Side-chain swaps in a nanobody designed against aspartate 1-decarboxylase

The target was aspartate 1-decarboxylase from Planctomycetota.

Target sequence: MHITVLQGKIHHAVVTAKDLGYHGSLTVDEDLLEQAGLLVGQQIQVYNGNNGARFETYLIRGRRGSGEMQVNGPASRLVEVGDTIVVAAFAQMTPDEAKRFTPKVVICDRDNRVLETIVY

Starting nanobody, numbered sequentially rather than by an antibody scheme: QVQLVESGGGLVQAGGSLRLSCAASGFTISSHIMWWYRQAPGKEREWVAAIGRSSNGGWYADSVKGRFTISRDNAKNTVYLQMNSLKPEDTAVYYCNVKRRSEGEPDYNYWGQGTQVTVSA

All structures and outcomes here are computed predictions, and none was tested experimentally.

Round 1. The swaps were G58S in CDR2 and R101S and D107K in CDR3. Binder G58 had grazed target R63, R101 had rested against target R110 and L115, and D107 against R110. Relative to the starting design, predicted binding deteriorated sharply, and no reliable pose emerged. A lysine beside R110 may have been repelled while serine gave up contact area, but the effects could not be separated.

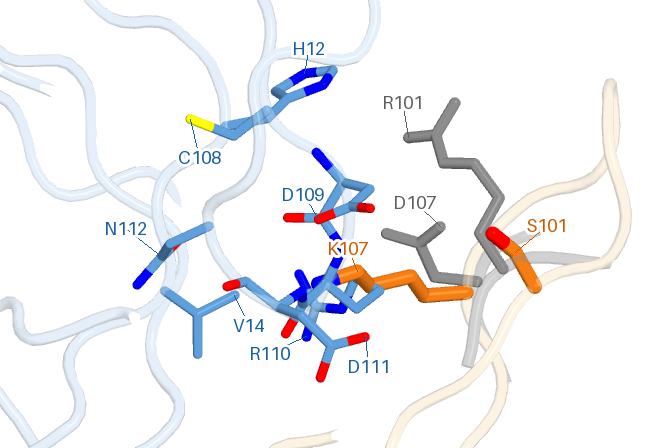
R101S and D107K overlaid on the earlier pose near target R110, with old side chains gray, new ones orange and target residues blue. Only one of the repeated predictions is pictured each time, with dashes for its possible hydrogen bonds; some don't hold up in repeat predictions, and the text doesn't count them.

Round 2. I33Y in CDR1 accompanied R53A and G58D. Binder I33 had touched target G67 and D111, and G58 had skimmed R63. Binder R53 had formed a salt bridge with target D29 and backbone hydrogen bonds at G65, S66 and D111. The modelled grip loosened greatly, leaving no dependable placement. Removing the arginine's reach and charge was a plausible cause, though the other swaps could have contributed.

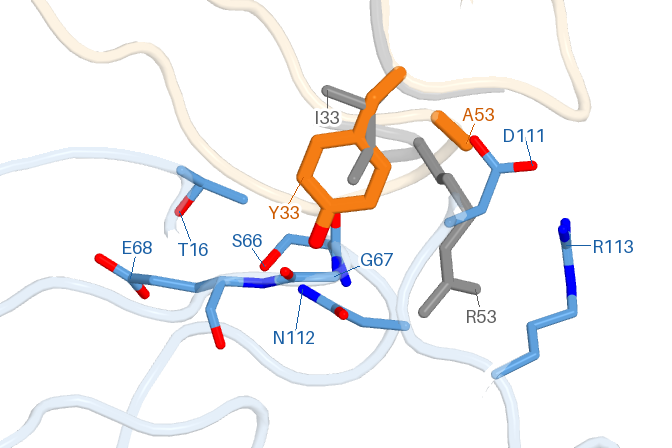
I33Y and R53A overlaid on the earlier pose near target S66, G67 and D111.

Round 3. This round combined S54G, G57V and R100F. Binder S54 had hydrogen-bonded to the target G65 backbone, the G57 backbone had bonded to target R63, and R100 had brushed target R110. The predicted result was far poorer binding, with the complex unresolved. Losing the serine hydroxyl, or forcing branched valine into a glycine position, may have unsettled CDR2.

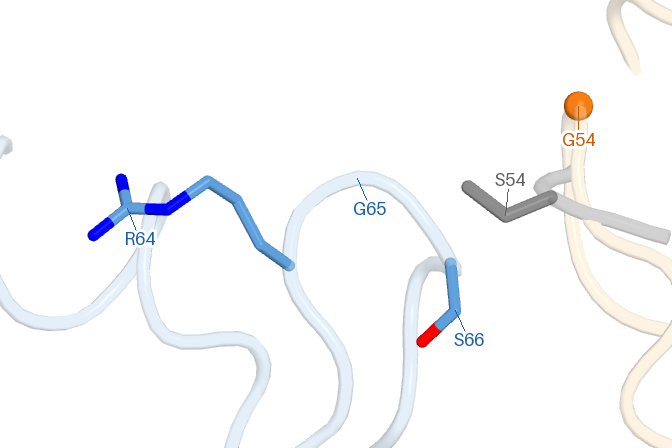
S54G overlaid on the earlier pose beside target R64, G65 and S66.

Round 4. S54D was combined with R100F and S102M. Binder S54 had bonded to target G65, R100 had lain at the edge of target R110, and S102 had made no lasting contact. The variant outperformed the starting design in predicted binding and became the incumbent, carrying all three swaps forward. D54 formed a salt bridge with target R63 and lay against S66, while binder R53 gained contact with G65. F100 remained marginal and M102 made no steady contact. The new charge pair was the likeliest explanation, although it was never isolated.

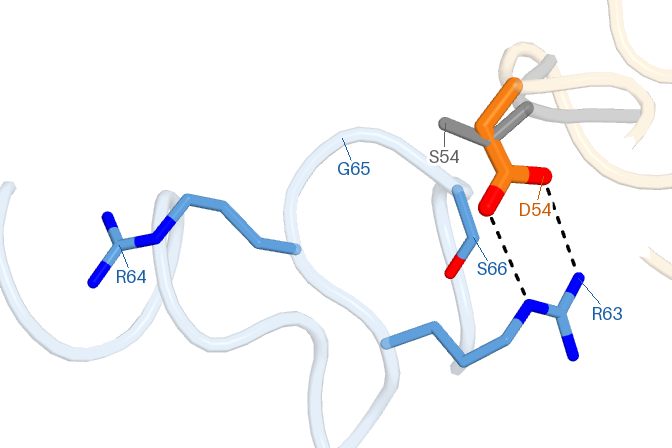
S54D beside target R63, G65 and S66.

Round 5. The swaps were S31T, G57V and E103R. The backbones of binder S31 and G57 had hydrogen-bonded to target R113 and R63, respectively, and binder E103 had sat near the like-charged target E116. Introducing them lowered predicted binding severely, and the binder could not be placed reliably. Any benefit of reversing the charge near E116 was apparently outweighed. G57V, shared with round 3, was one suspect.

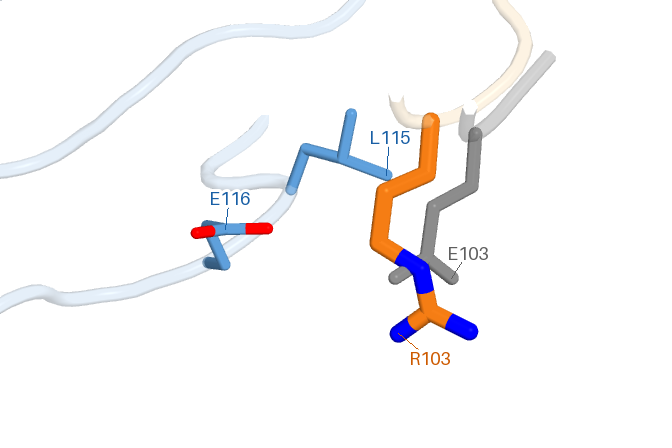
E103R overlaid on the earlier pose near target L115 and E116.

Round 6. R53I and W59L accompanied R101K. Binder R53 had paired with target D29. W59 had covered target T16, A17, R63 and S66 and hydrogen-bonded to E68, while R101 had bonded to target H12 and the C108 backbone. Against the incumbent, computed binding deteriorated steeply, with no trustworthy pose. Isoleucine and leucine cannot make side-chain hydrogen bonds, which may have mattered more than the conservative lysine swap.

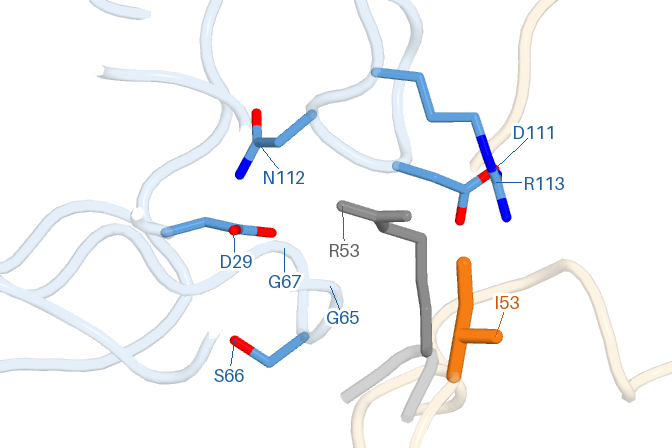
R53I overlaid on the earlier pose near target D29, S66 and D111.

Round 7. G52A was tried alone in CDR2, where the glycine had only grazed target R63 and S66. The predicted grip tightened, and this variant became the incumbent. A52 settled against S66, and binder D54 gained contact with target G65. Binder W47 lost target A17, W59 lost S66, and G57 lost its hydrogen bond to R63. The methyl group probably filled a small gap and may have steadied the loop enough to offset those losses.

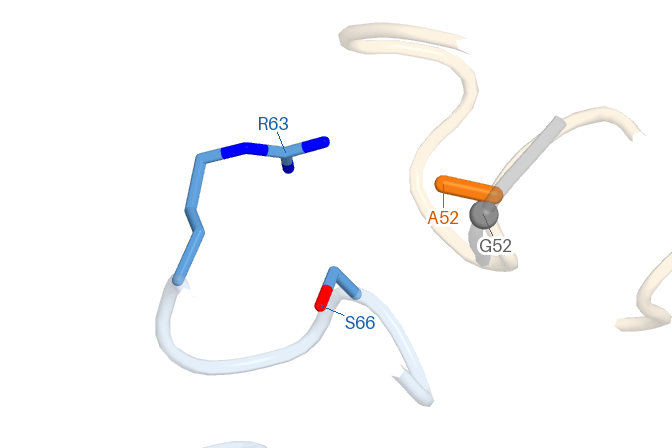
G52A beside target R63 and S66.

Round 8. This round combined S31N, R53L and G57R. The binder S31 backbone had bonded to target R113, R53 had paired with target D29, and G57 had lightly touched target R63. The prediction was much poorer binding and an unresolved complex. Leucine could not preserve the salt bridge, and an arginine near R63 risked repulsion, but neither was shown to be responsible.

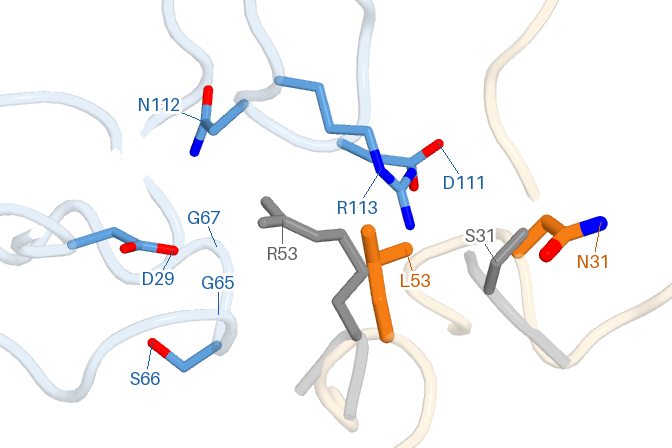
R53L and S31N overlaid on the earlier pose near target D29, D111 and R113.

Round 9. The swaps were S31D, I33G and E103R. Binder S31 and I33 had made backbone hydrogen bonds to target R113 and D111, with I33 also resting on D111. Binder E103 had lain against target L115 and E116. The variant fell far short of the incumbent in modelled binding and lacked a credible pose. Both new charges looked complementary, so stripping the I33 side chain was a plausible, unproven cause.

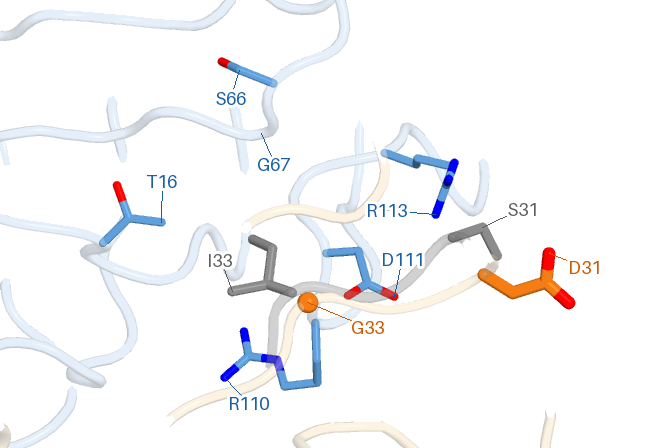
I33G and S31D overlaid on the earlier pose near target D111 and R113.

Round 10. S31R accompanied D54N and N56D. Binder S31 had bonded to target R113, while the D54 side chain and N56 backbone had both engaged target R63. Together the swaps greatly lowered predicted binding, and the placement became uncertain. Neutralizing D54 and putting arginine near R113 may both have hurt, and an acid at position 56 evidently did not compensate.

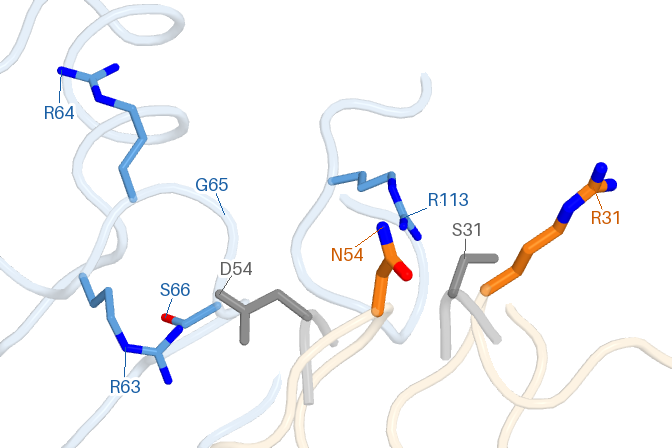
D54N and S31R overlaid on the earlier pose near target R63 and R113.

Round 11. R53F was tried alone. The binder arginine had paired with target D29, bonded to the D111 backbone and lain along G65, S66 and R113. Relative to the incumbent, predicted binding deteriorated drastically, with no reliable pose. This isolated swap suggested that the site needed arginine's charge and hydrogen bonds, despite the nearby positive R113, and that hydrophobic bulk was no substitute. The alanine, isoleucine and leucine variants fitted that reading.

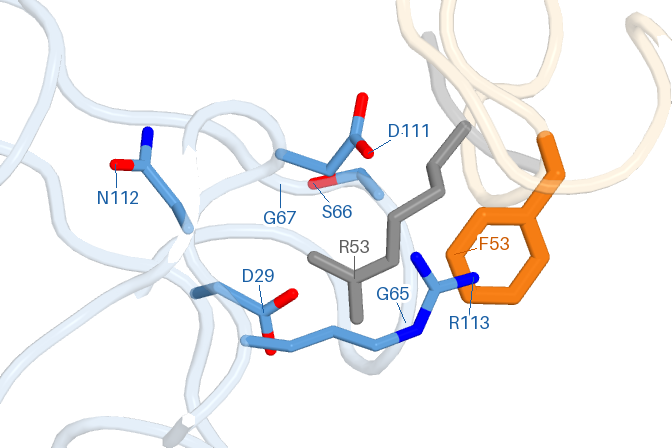
R53F overlaid on the earlier pose near target D29, S66 and D111.

Round 12. R101K was tried alone. Binder R101 had hydrogen-bonded to target H12 and touched D109, R110 and L115. The modelled grip neither tightened nor loosened appreciably, and the incumbent was retained. K101 kept D109 and R110 but lost H12 and L115, while binder S31 gained a hydrogen bond to target R113. The lost contacts seemed dispensable, pointing to R53I or W59L as the likelier problem in round 6.

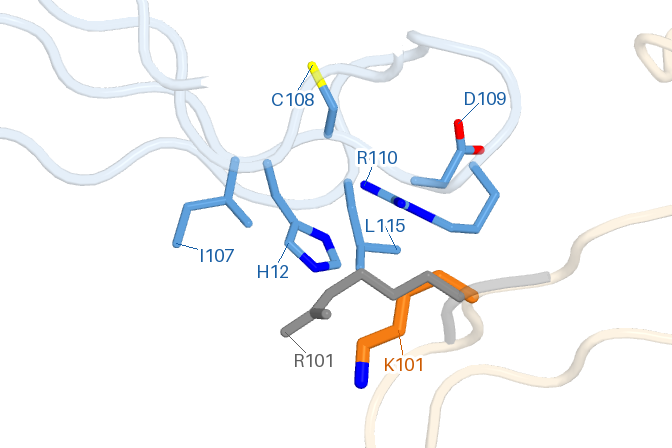
R101K near target H12, D109, R110 and L115.

Round 13. N56W replaced a CDR2 residue whose backbone had hydrogen-bonded to target R63. The predicted outcome was poorer binding. W56 leaned on R63 without that bond, and binder D54 lost contact with target G65, although R53 gained G67. The large ring probably shifted the loop, trading a well-aligned bond for less useful contact.

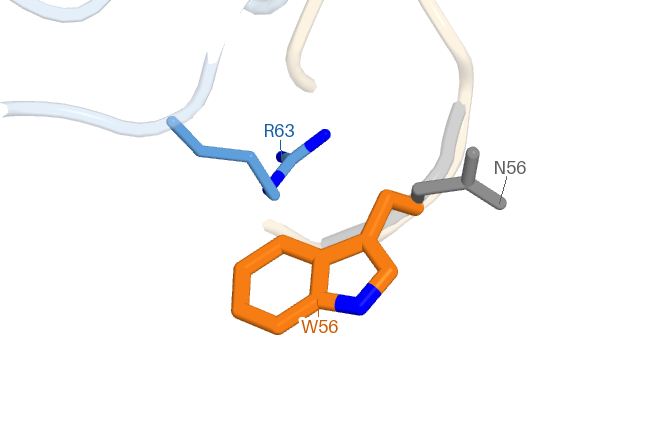
N56W beside target R63.

Round 14. I33R was combined with R101Y and M102L. Binder I33 had engaged target D111, R101 had reached target H12, D109, R110 and L115, and M102 had skimmed L115. The variant greatly underperformed the incumbent in computed binding and found no dependable placement. Arginine at 33 or a rigid ring at 101 may have fitted poorly, but the contacts did not identify a cause.

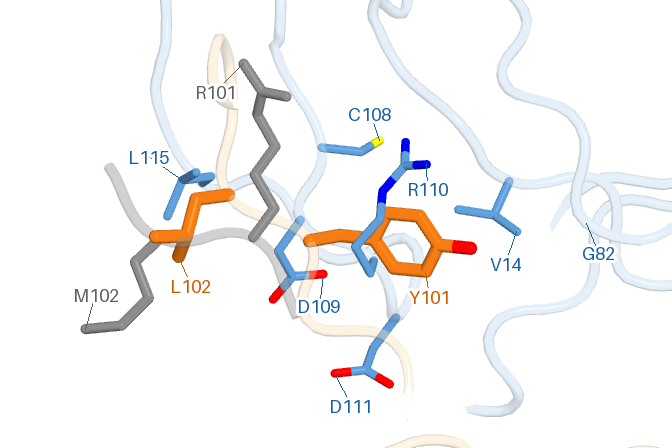
R101Y and M102L overlaid on the earlier pose near target D109, R110 and L115.

Round 15. The swaps were A52I, D54E and N56S, all in CDR2. Binder A52 had rested on target S66, D54 had formed a salt bridge with target R63, and the N56 backbone had bonded to R63. Introducing them lowered predicted binding sharply and left the complex unresolved. Isoleucine may have overfilled a space suited to a methyl group, or the longer glutamate may have misaligned the charge pair.

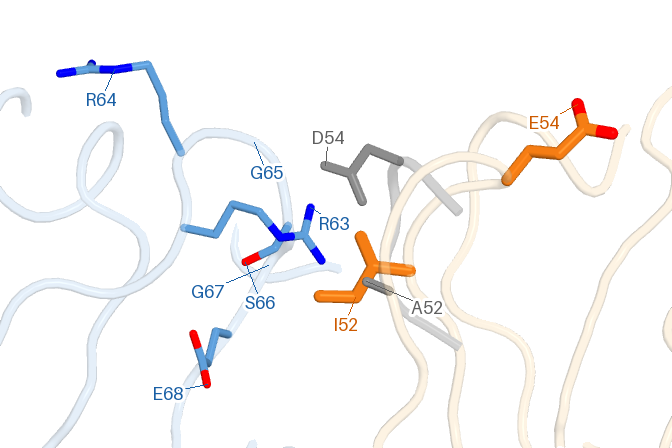
D54E and A52I overlaid on the earlier pose near target R63, G65 and S66.

The best design came from round 7 and carried G52A, S54D, R100F and S102M. It had a confidently modelled interface and far better predicted binding than the start.

Final sequence: QVQLVESGGGLVQAGGSLRLSCAASGFTISSHIMWWYRQAPGKEREWVAAIARDSNGGWYADSVKGRFTISRDNAKNTVYLQMNSLKPEDTAVYYCNVKFRMEGEPDYNYWGQGTQVTVSA

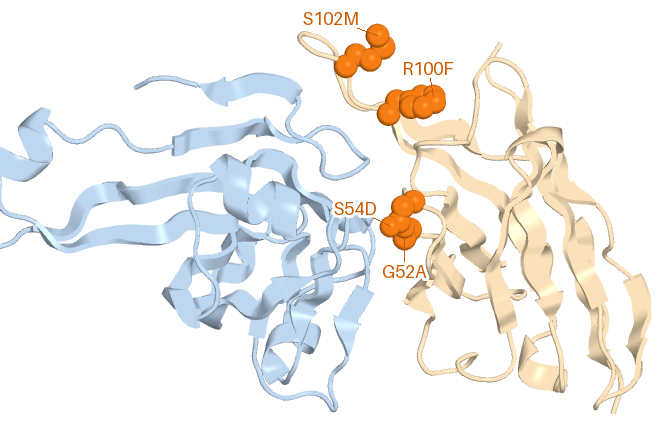
The final complex, with the target pale blue, the binder pale orange and side chains differing from the start as orange spheres.

For this target, the predictions favored a closely fitted CDR2: arginine at binder position 53 to meet target D29, a small alanine at 52 against target S66, and aspartate at 54 opposite target R63, with N56 adding a backbone bond. Binder S31, H32 and I33 held target R113 and D111. The aromatic W35, W47 and W59 covered the target surface formed by V14, T16, A17, V81 and G82, although their individual importance was not isolated. In CDR3, binder K99 and D107 met target R110, and position 101 accepted either arginine or lysine. The predictions argued against hydrophobic replacements at 53 and tryptophan at 56. Less certainly, because those swaps came only in combinations, they also disfavored replacing S31, I33, G57 or G58.